User: The target is a tail protein from a viral metagenome, with this sequence: MIDPLEVMVVYLAAQMGSQVAGRVAAKHRFGTAWTVGQAAIVVHPDGGSPDLYAPIQQVRFELDFYGADTPEILALWGTVVALSRAVNRNQVTVSGGAALLQSFTQASGPSLLYDEEIKADFGMAFFEAIIAEEPVISNQ
The binder is a nanobody, numbered sequentially along its chain, and it starts as: EVQLVESGGGLVQAGESLRLSCAASGSTFPINSMGWYRQPPGKQREGVAAIRGQDRKIYAESVKGRFAISKANAKNTVYLQMNSLRPEDTAVYYCKVQEDDNSYWGQGTQVTVSS

The two are predicted to dock like this:
């Protein structure tokens, strides 16, 4: 069984590792690996349709972008938008097996927000994805 | 399935206050997040305020210091106290609740602030 949240985290970590020093997590789970001002992406589930076809999921995500300032936050968001436009059945291997990220599109945002508890600005945007559960087939 | 009941919207004058409420029912898992979004006329829906986890409060810069979010855990109800209202706050306000991996939206309540 493929967890679409894990697919998104693994995909973004692979594509953006150097920009966020590997700080991509599902839900807010950085612990001591993150402090205010460091670049990070948090992925929250945001619902979606039940499986329309057995091996395919339509899901929504909230992506929270953290950085040193608004320009860095928006640069991280802009990188994700560019990645979303380049998605073409990208393969992602997760604990539940192999998946294809068939599409990834921005639904709304970004909103610039402030978290009072951790005293950090962040950007929040919503994305939709179609994820297929299938074996990776490598034909070049 | 979570169902949301919003209340407290209306028409007010600039500088006045309103309090929005959103009660969640039908939850079978702990609610991870409760919050408010708004859609101004002719604009996209934008985040206003949220509580994540126990008491992690989040605000848009445009409302910080004027709006206060709170919740009553025993009632699964979130409140938005909106003070010093401005015409720019005019929008349909939507409650959003996240339970586990699913999100739920209210039908929206109109807030109109006249000058």
Where does it sit on the target?

Model: Mostly on exposed strands. The nanobody's second and third binding loops, CDR2 and CDR3, face a patch rich in acidic residues: target Asp46, Glu62, Asp64, Asp115 and Glu117. Beside these lie target His44 and Pro45, the greasy Leu113 and Phe122, and a basic residue, Lys27. In the starting design, binder Arg52 pairs with target Glu62 and Asp64, Arg56 with target Asp115, and Lys96 with target Asp46 and Glu62. Binder Ile58 covers target Leu113, Asp115 and Phe122. The structures and the binding outcomes discussed here are all computational estimates, and only experiments could confirm them.

User: The first step makes two replacements in CDR3, Q98E and D101S. Gln98 bonds to the backbone of target Pro45, while Asp101 pairs with target Lys27. What happens?

Model: Predicted binding is stronger, so both replacements enter the baseline. Glu98 now hydrogen-bonds to target His44 and rests on His44 and Pro45, though it sits near the like-charged Glu62. Ser101 gives up the salt bridge to target Lys27 and keeps only faint contacts. Elsewhere, binder Tyr37 gains a hydrogen bond to target Glu62. An acidic side chain probably suits His44, but the two replacements came together, so neither earns the credit alone.

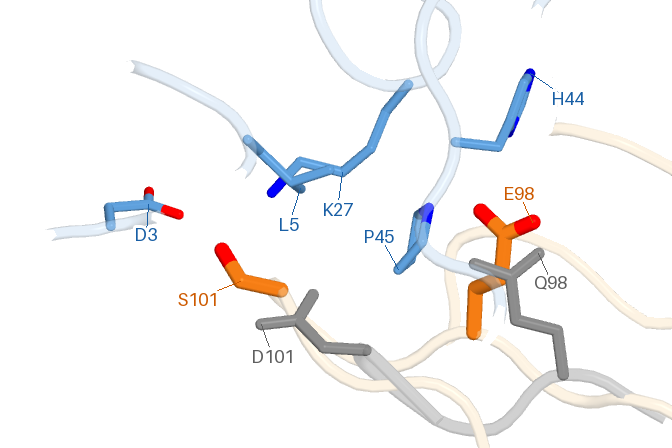
Old side chains are gray, new ones orange and target residues blue: D101S and Q98E near Asp3, Leu5, Lys27, His44 and Pro45. Throughout, dashed lines are the polar contacts of just the one model drawn; a bond that most other predictions lack is treated as absent in the text.

User: Next come S33A in CDR1, R52N in CDR2 and S101Y in CDR3. Asn52 is still polar. Can it stand in for arginine?

Model: Not in this company: predicted binding is far weaker, and the baseline stays. Arg52 had been paired with target Glu62 and Asp64 and lay against His28 and His44. Ser33 and Ser101 had only slight contacts to lose. The model no longer settles on a way for the variant to dock, so there are no new contacts to read. Losing arginine's positive charge beside two acids may matter most, but the step doesn't separate the three.

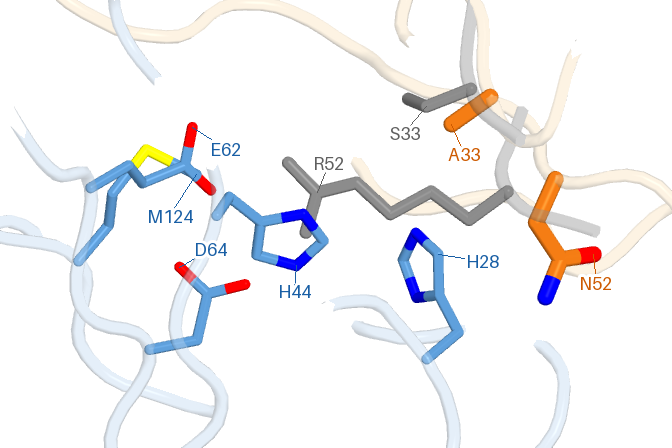
R52N and S33A laid onto the earlier design's pose, with target His28, His44, Glu62, Asp64 and Met124.

User: The following step combines K57R in CDR2 with E98W and S101D in CDR3. Lys57 meets target Glu116 through backbone alone. Does the trio help?

Model: No, predicted binding drops by a large margin and the baseline holds. Tryptophan at 98 cannot keep the charged contact that Glu98 makes with target His44, which may contribute. K57R preserves the positive charge, and S101D restores the starting residue, now in a different setting. The predicted complex loses its definite arrangement, and the blame can't be divided among the three.

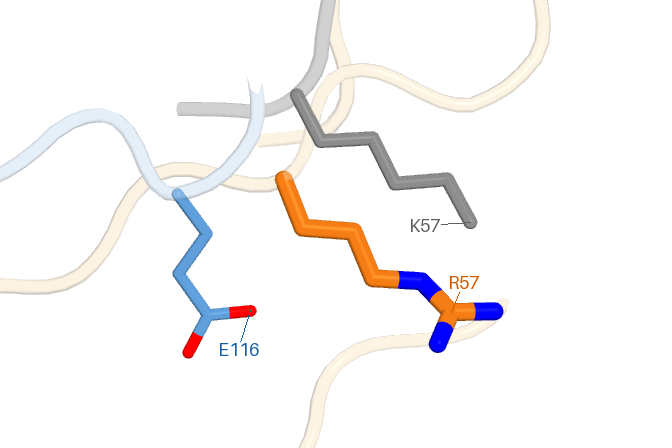
K57R beside target Glu116.

User: Then S33N in CDR1 and Y59V in CDR2. Tyr59 shares a backbone-to-backbone hydrogen bond with target Tyr114, and its side chain lies on Glu116. What does valine do there?

Model: With S33N alongside, the pair is predicted to bind far more weakly, so neither is kept. Valine is smaller and lacks tyrosine's ring, so it probably covers less of target Glu116. Ser33 only grazed target His28, which makes its part harder to judge. No reliable docked arrangement emerges, and the two effects remain tangled.

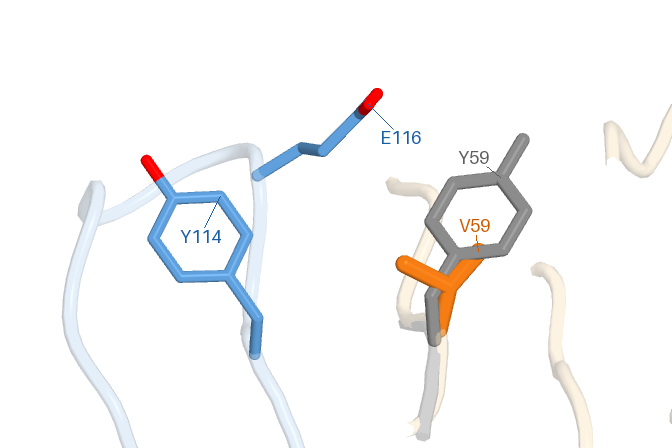
Y59V laid onto the earlier design's pose, with target Tyr114 and Glu116.

User: The next step is R52P, D100A and S101G. In the baseline, Asp100 pairs with target Lys27, and Arg52 holds Glu62 and Asp64. What follows?

Model: A large predicted loss of binding, and the baseline is unchanged. Proline has no charge to offer target Glu62 and Asp64, and alanine has none for Lys27, so two sets of charge pairs are probably given up at once. S101G removes a side chain that was doing little. The variant has no trustworthy docked model, and this step can't say which replacement costs most.

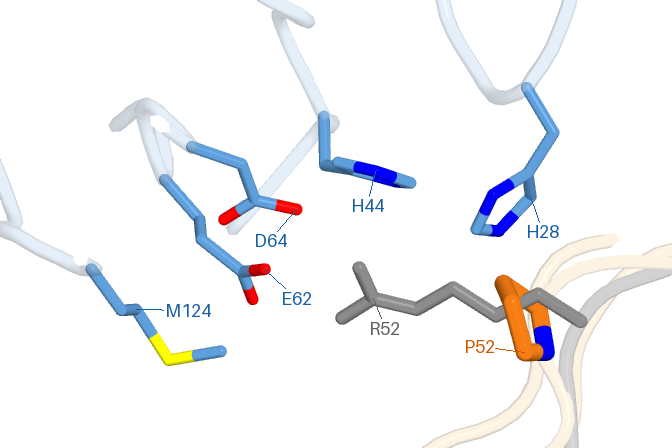
R52P laid onto the earlier design's pose, with target His28, His44, Glu62, Asp64 and Met124.

User: Now R56F in CDR2, with K96L and E98S in CDR3. Could greasier side chains work at 56 and 96?

Model: The prediction is much weaker binding, and all three are dropped. Arg56 had a salt bridge to target Asp115, and Lys96 had salt bridges to Asp46 and Glu62 plus a hydrogen bond to the backbone of Pro45. Phenylalanine and leucine carry no charge, so they likely leave those acids unanswered. Serine at 98 is also shorter than the glutamate that reached target His44. Which change does the damage is unresolved.

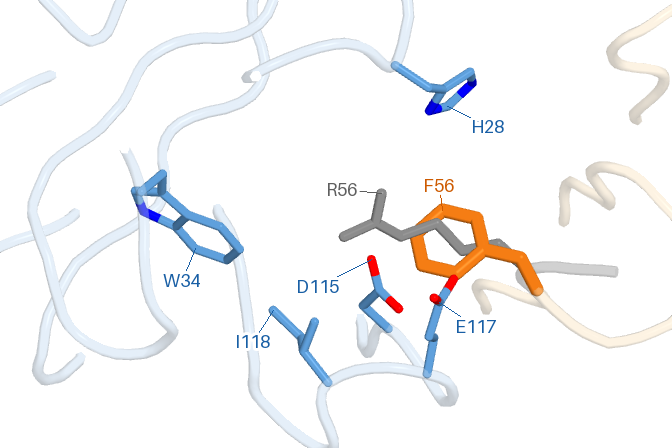
R56F laid onto the earlier design's pose, with target His28, Trp34, Asp115, Glu117 and Ile118.

User: A single replacement follows, I58V in CDR2. Ile58 rests on target Asp115 and Phe122. Does trimming it matter?

Model: Considerably: predicted binding is far stronger, and Val58 joins the baseline. Yet Val58 touches the same two target residues, Asp115 and Phe122, so the contacts themselves don't explain the size of the gain. Valine is slightly smaller and still greasy, so an easier fit is possible, though that is only an inference.

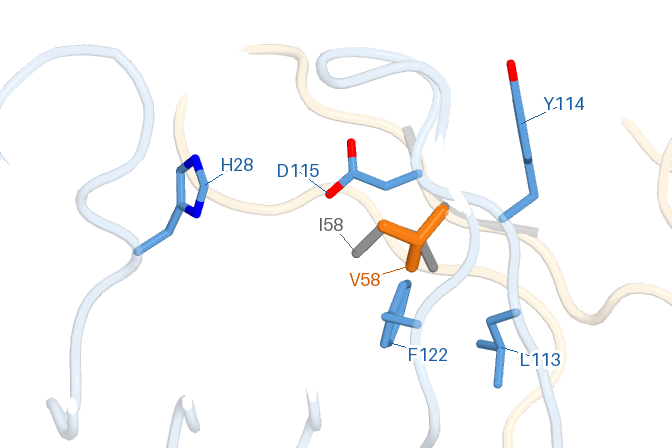
I58V with target His28, Leu113, Tyr114, Asp115 and Phe122.

User: With Val58 in place, N102I is tried alone. Asn102, in CDR3, only brushes target Pro45. Is there room to gain by making it greasy?

Model: Apparently not, since predicted binding is far weaker and Asn102 stays. Ile102 brushes Pro45 just as lightly. The one recorded loss is at a distance, where binder Arg56 no longer forms a salt bridge with target Glu117. That seems too little to account for so large a drop, so the cause remains open.

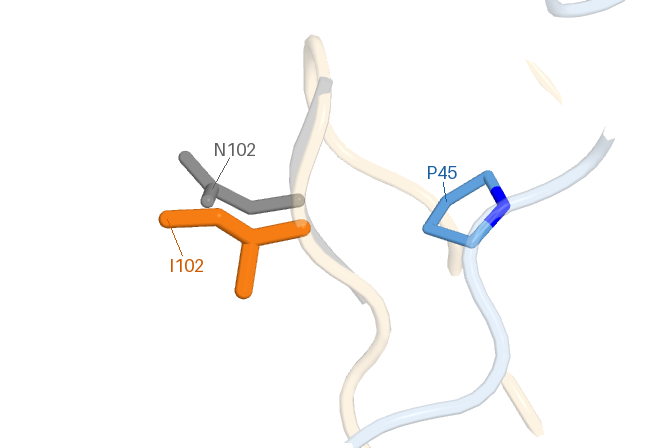
N102I beside target Pro45.

User: V58R is next, also alone. Target Asp115 is acidic and close by. Could arginine pair with it?

Model: It is reasonable to hope so, but predicted binding falls sharply and Val58 remains. Val58 lies against target Phe122 as well as Asp115. Arginine is long and charged, probably a poor replacement for a compact greasy side chain there, whatever attraction Asp115 offers. The model gives no dependable placement in which to look for a new salt bridge.

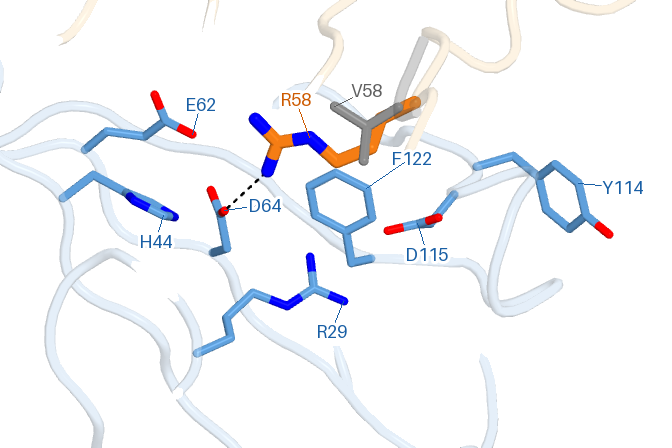
V58R with target Arg29, His44, Glu62, Asp64, Tyr114, Asp115 and Phe122.

User: Three together now: K57S and Y59N in CDR2, and K96L in CDR3. Lys57 and Tyr59 both bond to the target backbone through their own backbones. Does that protect them?

Model: It doesn't rescue the group, which is predicted to bind far more weakly than the baseline. Tyr59 also covers target Glu116 with its side chain, and Lys96 pairs with target Asp46 and Glu62. Leucine cannot make those charge pairs, a likely part of the loss. With the docked arrangement uncertain, the shares of K57S and Y59N are unknown, and none of the three is kept.

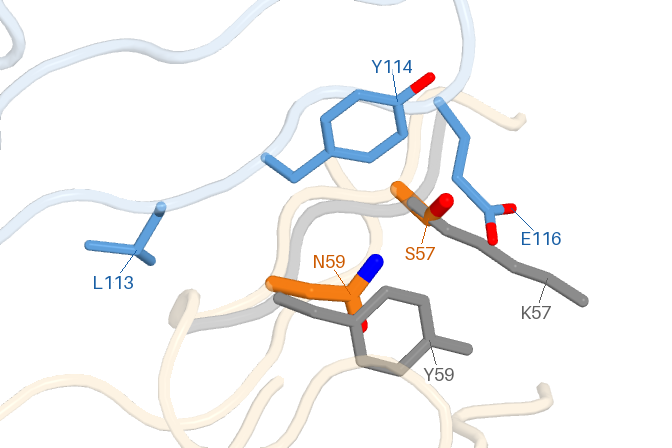
K57S and Y59N laid onto the earlier design's pose, with target Leu113, Tyr114 and Glu116.

User: R52P returns, this time by itself. What does it show about position 52?

Model: That proline is costly there even alone: predicted binding is far weaker, and Arg52 stays. In the baseline, Arg52 rests on target His44 and forms salt bridges with Glu62 and Asp64. Proline can't form either bridge, which probably explains much of the loss, though no settled complex is available to check.

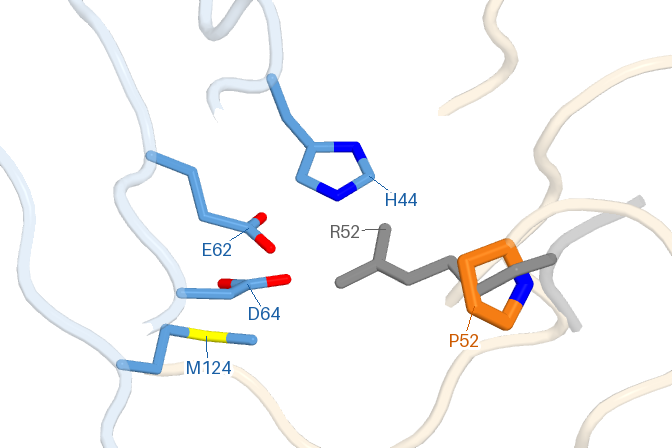
R52P laid onto the earlier design's pose, with target His44, Glu62, Asp64 and Met124.

User: Another single replacement, R56N. Arg56 has salt bridges to target Asp115 and Glu117. Does losing its charge hurt?

Model: Hardly at all; predicted binding is about the same, so the baseline keeps Arg56. Asn56 trades the salt bridges for hydrogen bonds, one to target Asp115 and one to the backbone of Glu117, while giving up contact with His28. Polar bonding may make up for the missing charge.

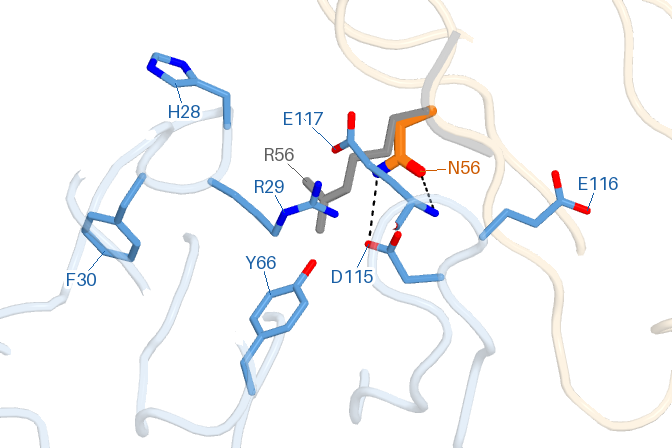
R56N with target His28, Arg29, Phe30, Tyr66, Asp115, Glu116 and Glu117.

User: Next, R52K and Y59N in CDR2. Lysine keeps the positive charge facing target Glu62 and Asp64. Is that enough?

Model: Not alongside Y59N. Predicted binding is far weaker, and both are set aside. Asn59 is smaller than tyrosine and has no ring to lay on target Glu116, a plausible source of trouble. Lysine might be tolerable in isolation, but this step can't tell, and the variant's docking is unresolved.

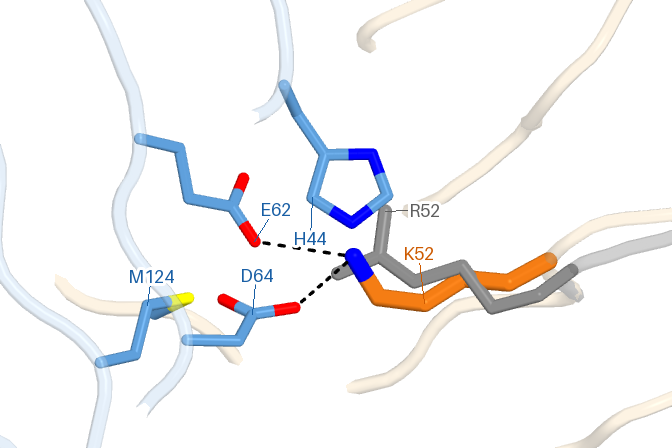
R52K with target His44, Glu62, Asp64 and Met124.

User: Then R56M and Y59S in CDR2, with S103L in CDR3. Ser103 touches target Pro45 and bonds to the backbone of Gly47. How does this group fare?

Model: Poorly: a large predicted loss, with the baseline untouched. Methionine cannot form Arg56's salt bridges to target Asp115 and Glu117, and leucine cannot form Ser103's hydrogen bond. Serine at 59 also gives up tyrosine's ring. Any of these could contribute, and without a credible docked model they can't be ranked.

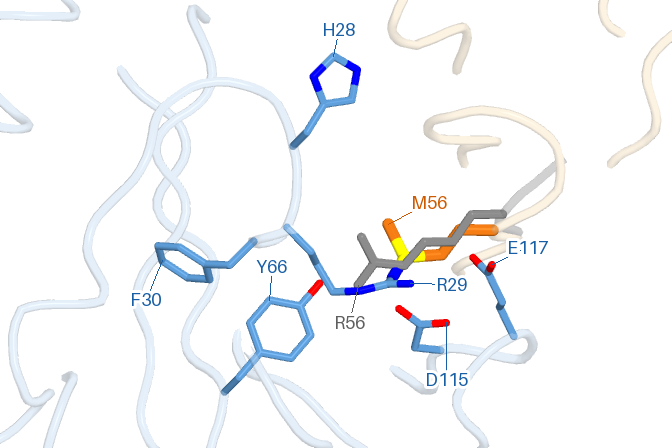
R56M with target His28, Arg29, Phe30, Tyr66, Asp115 and Glu117.

User: This step pairs R52Y in CDR2 with D100G and S103A in CDR3. Asp100 now has no steady target contact. Can tyrosine do arginine's job at 52?

Model: In this combination it seems to, as predicted binding is stronger and all three enter the baseline. Tyr52 hydrogen-bonds to target Glu62 and Asp64 and lies against both His28 and His44. Ala103 loses the bond to Gly47 but rests on target Pro45 and Asp46, and Gly100 still has no steady contact. Tyrosine's aromatic ring plus a polar group probably suits this mix of histidines and acids, though the gain belongs to the trio.

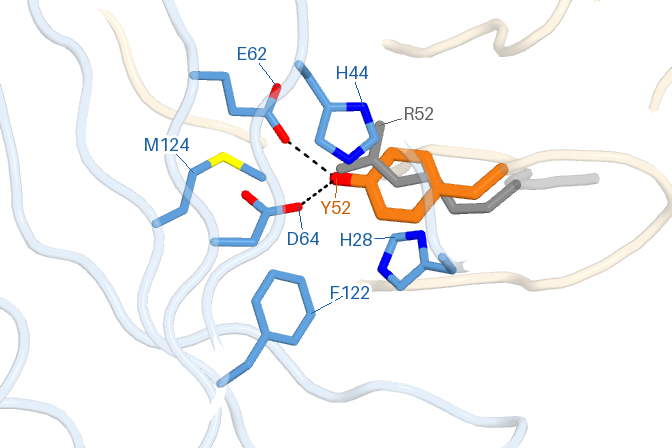
R52Y with target His28, His44, Glu62, Asp64, Phe122 and Met124.

User: Last, Y52F, R56N and V58L, all in CDR2. Phenylalanine keeps the ring at 52 but not the hydroxyl. What is the result?

Model: Predicted binding is far weaker, so the baseline stands. Without a hydroxyl, Phe52 cannot hydrogen-bond to target Glu62 and Asp64, a likely cost. R56N was neutral alone against an earlier baseline, but that doesn't clear it here, and V58L was never tried separately. The predicted docking is too uncertain to settle the matter.

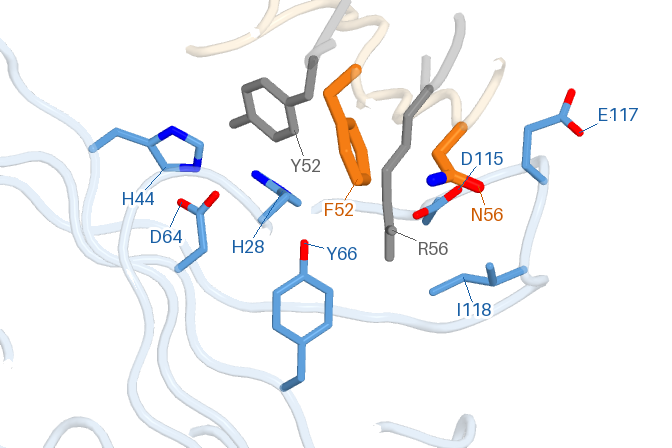
Y52F and R56N with target His28, His44, Asp64, Tyr66, Asp115, Glu117 and Ile118.

User: So which design comes out on top, and what is its sequence?

Model: The baseline carrying R52Y, I58V, Q98E, D100G, D101S and S103A, with predicted binding far stronger than the start's. Its sequence is: EVQLVESGGGLVQAGESLRLSCAASGSTFPINSMGWYRQPPGKQREGVAAIYGQDRKVYAESVKGRFAISKANAKNTVYLQMNSLRPEDTAVYYCKVEEGSNAYWGQGTQVTVSS

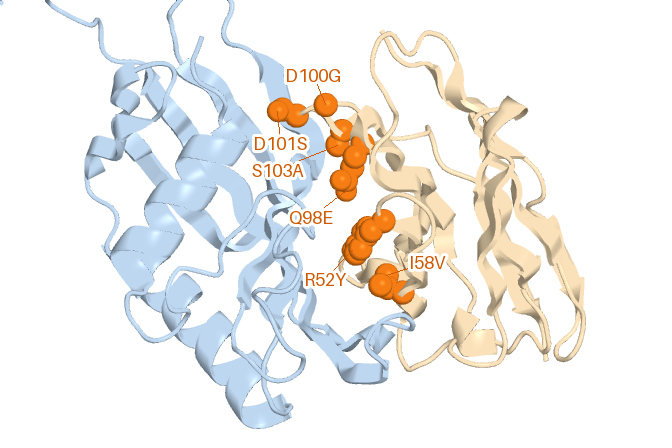
The whole final complex, with the target pale blue, the binder pale orange and the side chains that differ from the start as orange spheres.

User: What does this target want from a binder?

Model: The predictions favor side chains that answer its acids without crowding its greasy spots. At 52, that means reaching target Glu62 and Asp64: arginine and tyrosine both serve, while proline fails even alone. Lysine, asparagine and phenylalanine failed only in groups, so they remain in doubt. At 58, a compact greasy residue is favored, valine over isoleucine, and arginine is to be avoided.

At 56, arginine and asparagine score alike when swapped singly, both bonding to target Asp115. Lys96 is worth keeping for Asp46 and Glu62, since leucine appeared in two failing groups. Tyr59 also looks worth keeping: valine, asparagine and serine all came in losing groups, though never alone. Glu98 touches target His44 and Pro45 and arrived in a winning pair.

Small residues at 100, 101 and 103 belong to the best design, but their separate value is untested. Asn102 should stay, as isoleucine was costly for reasons the contacts don't reveal. Above all, the predictions warn against trading a charged or polar contact with these acids for a purely greasy one.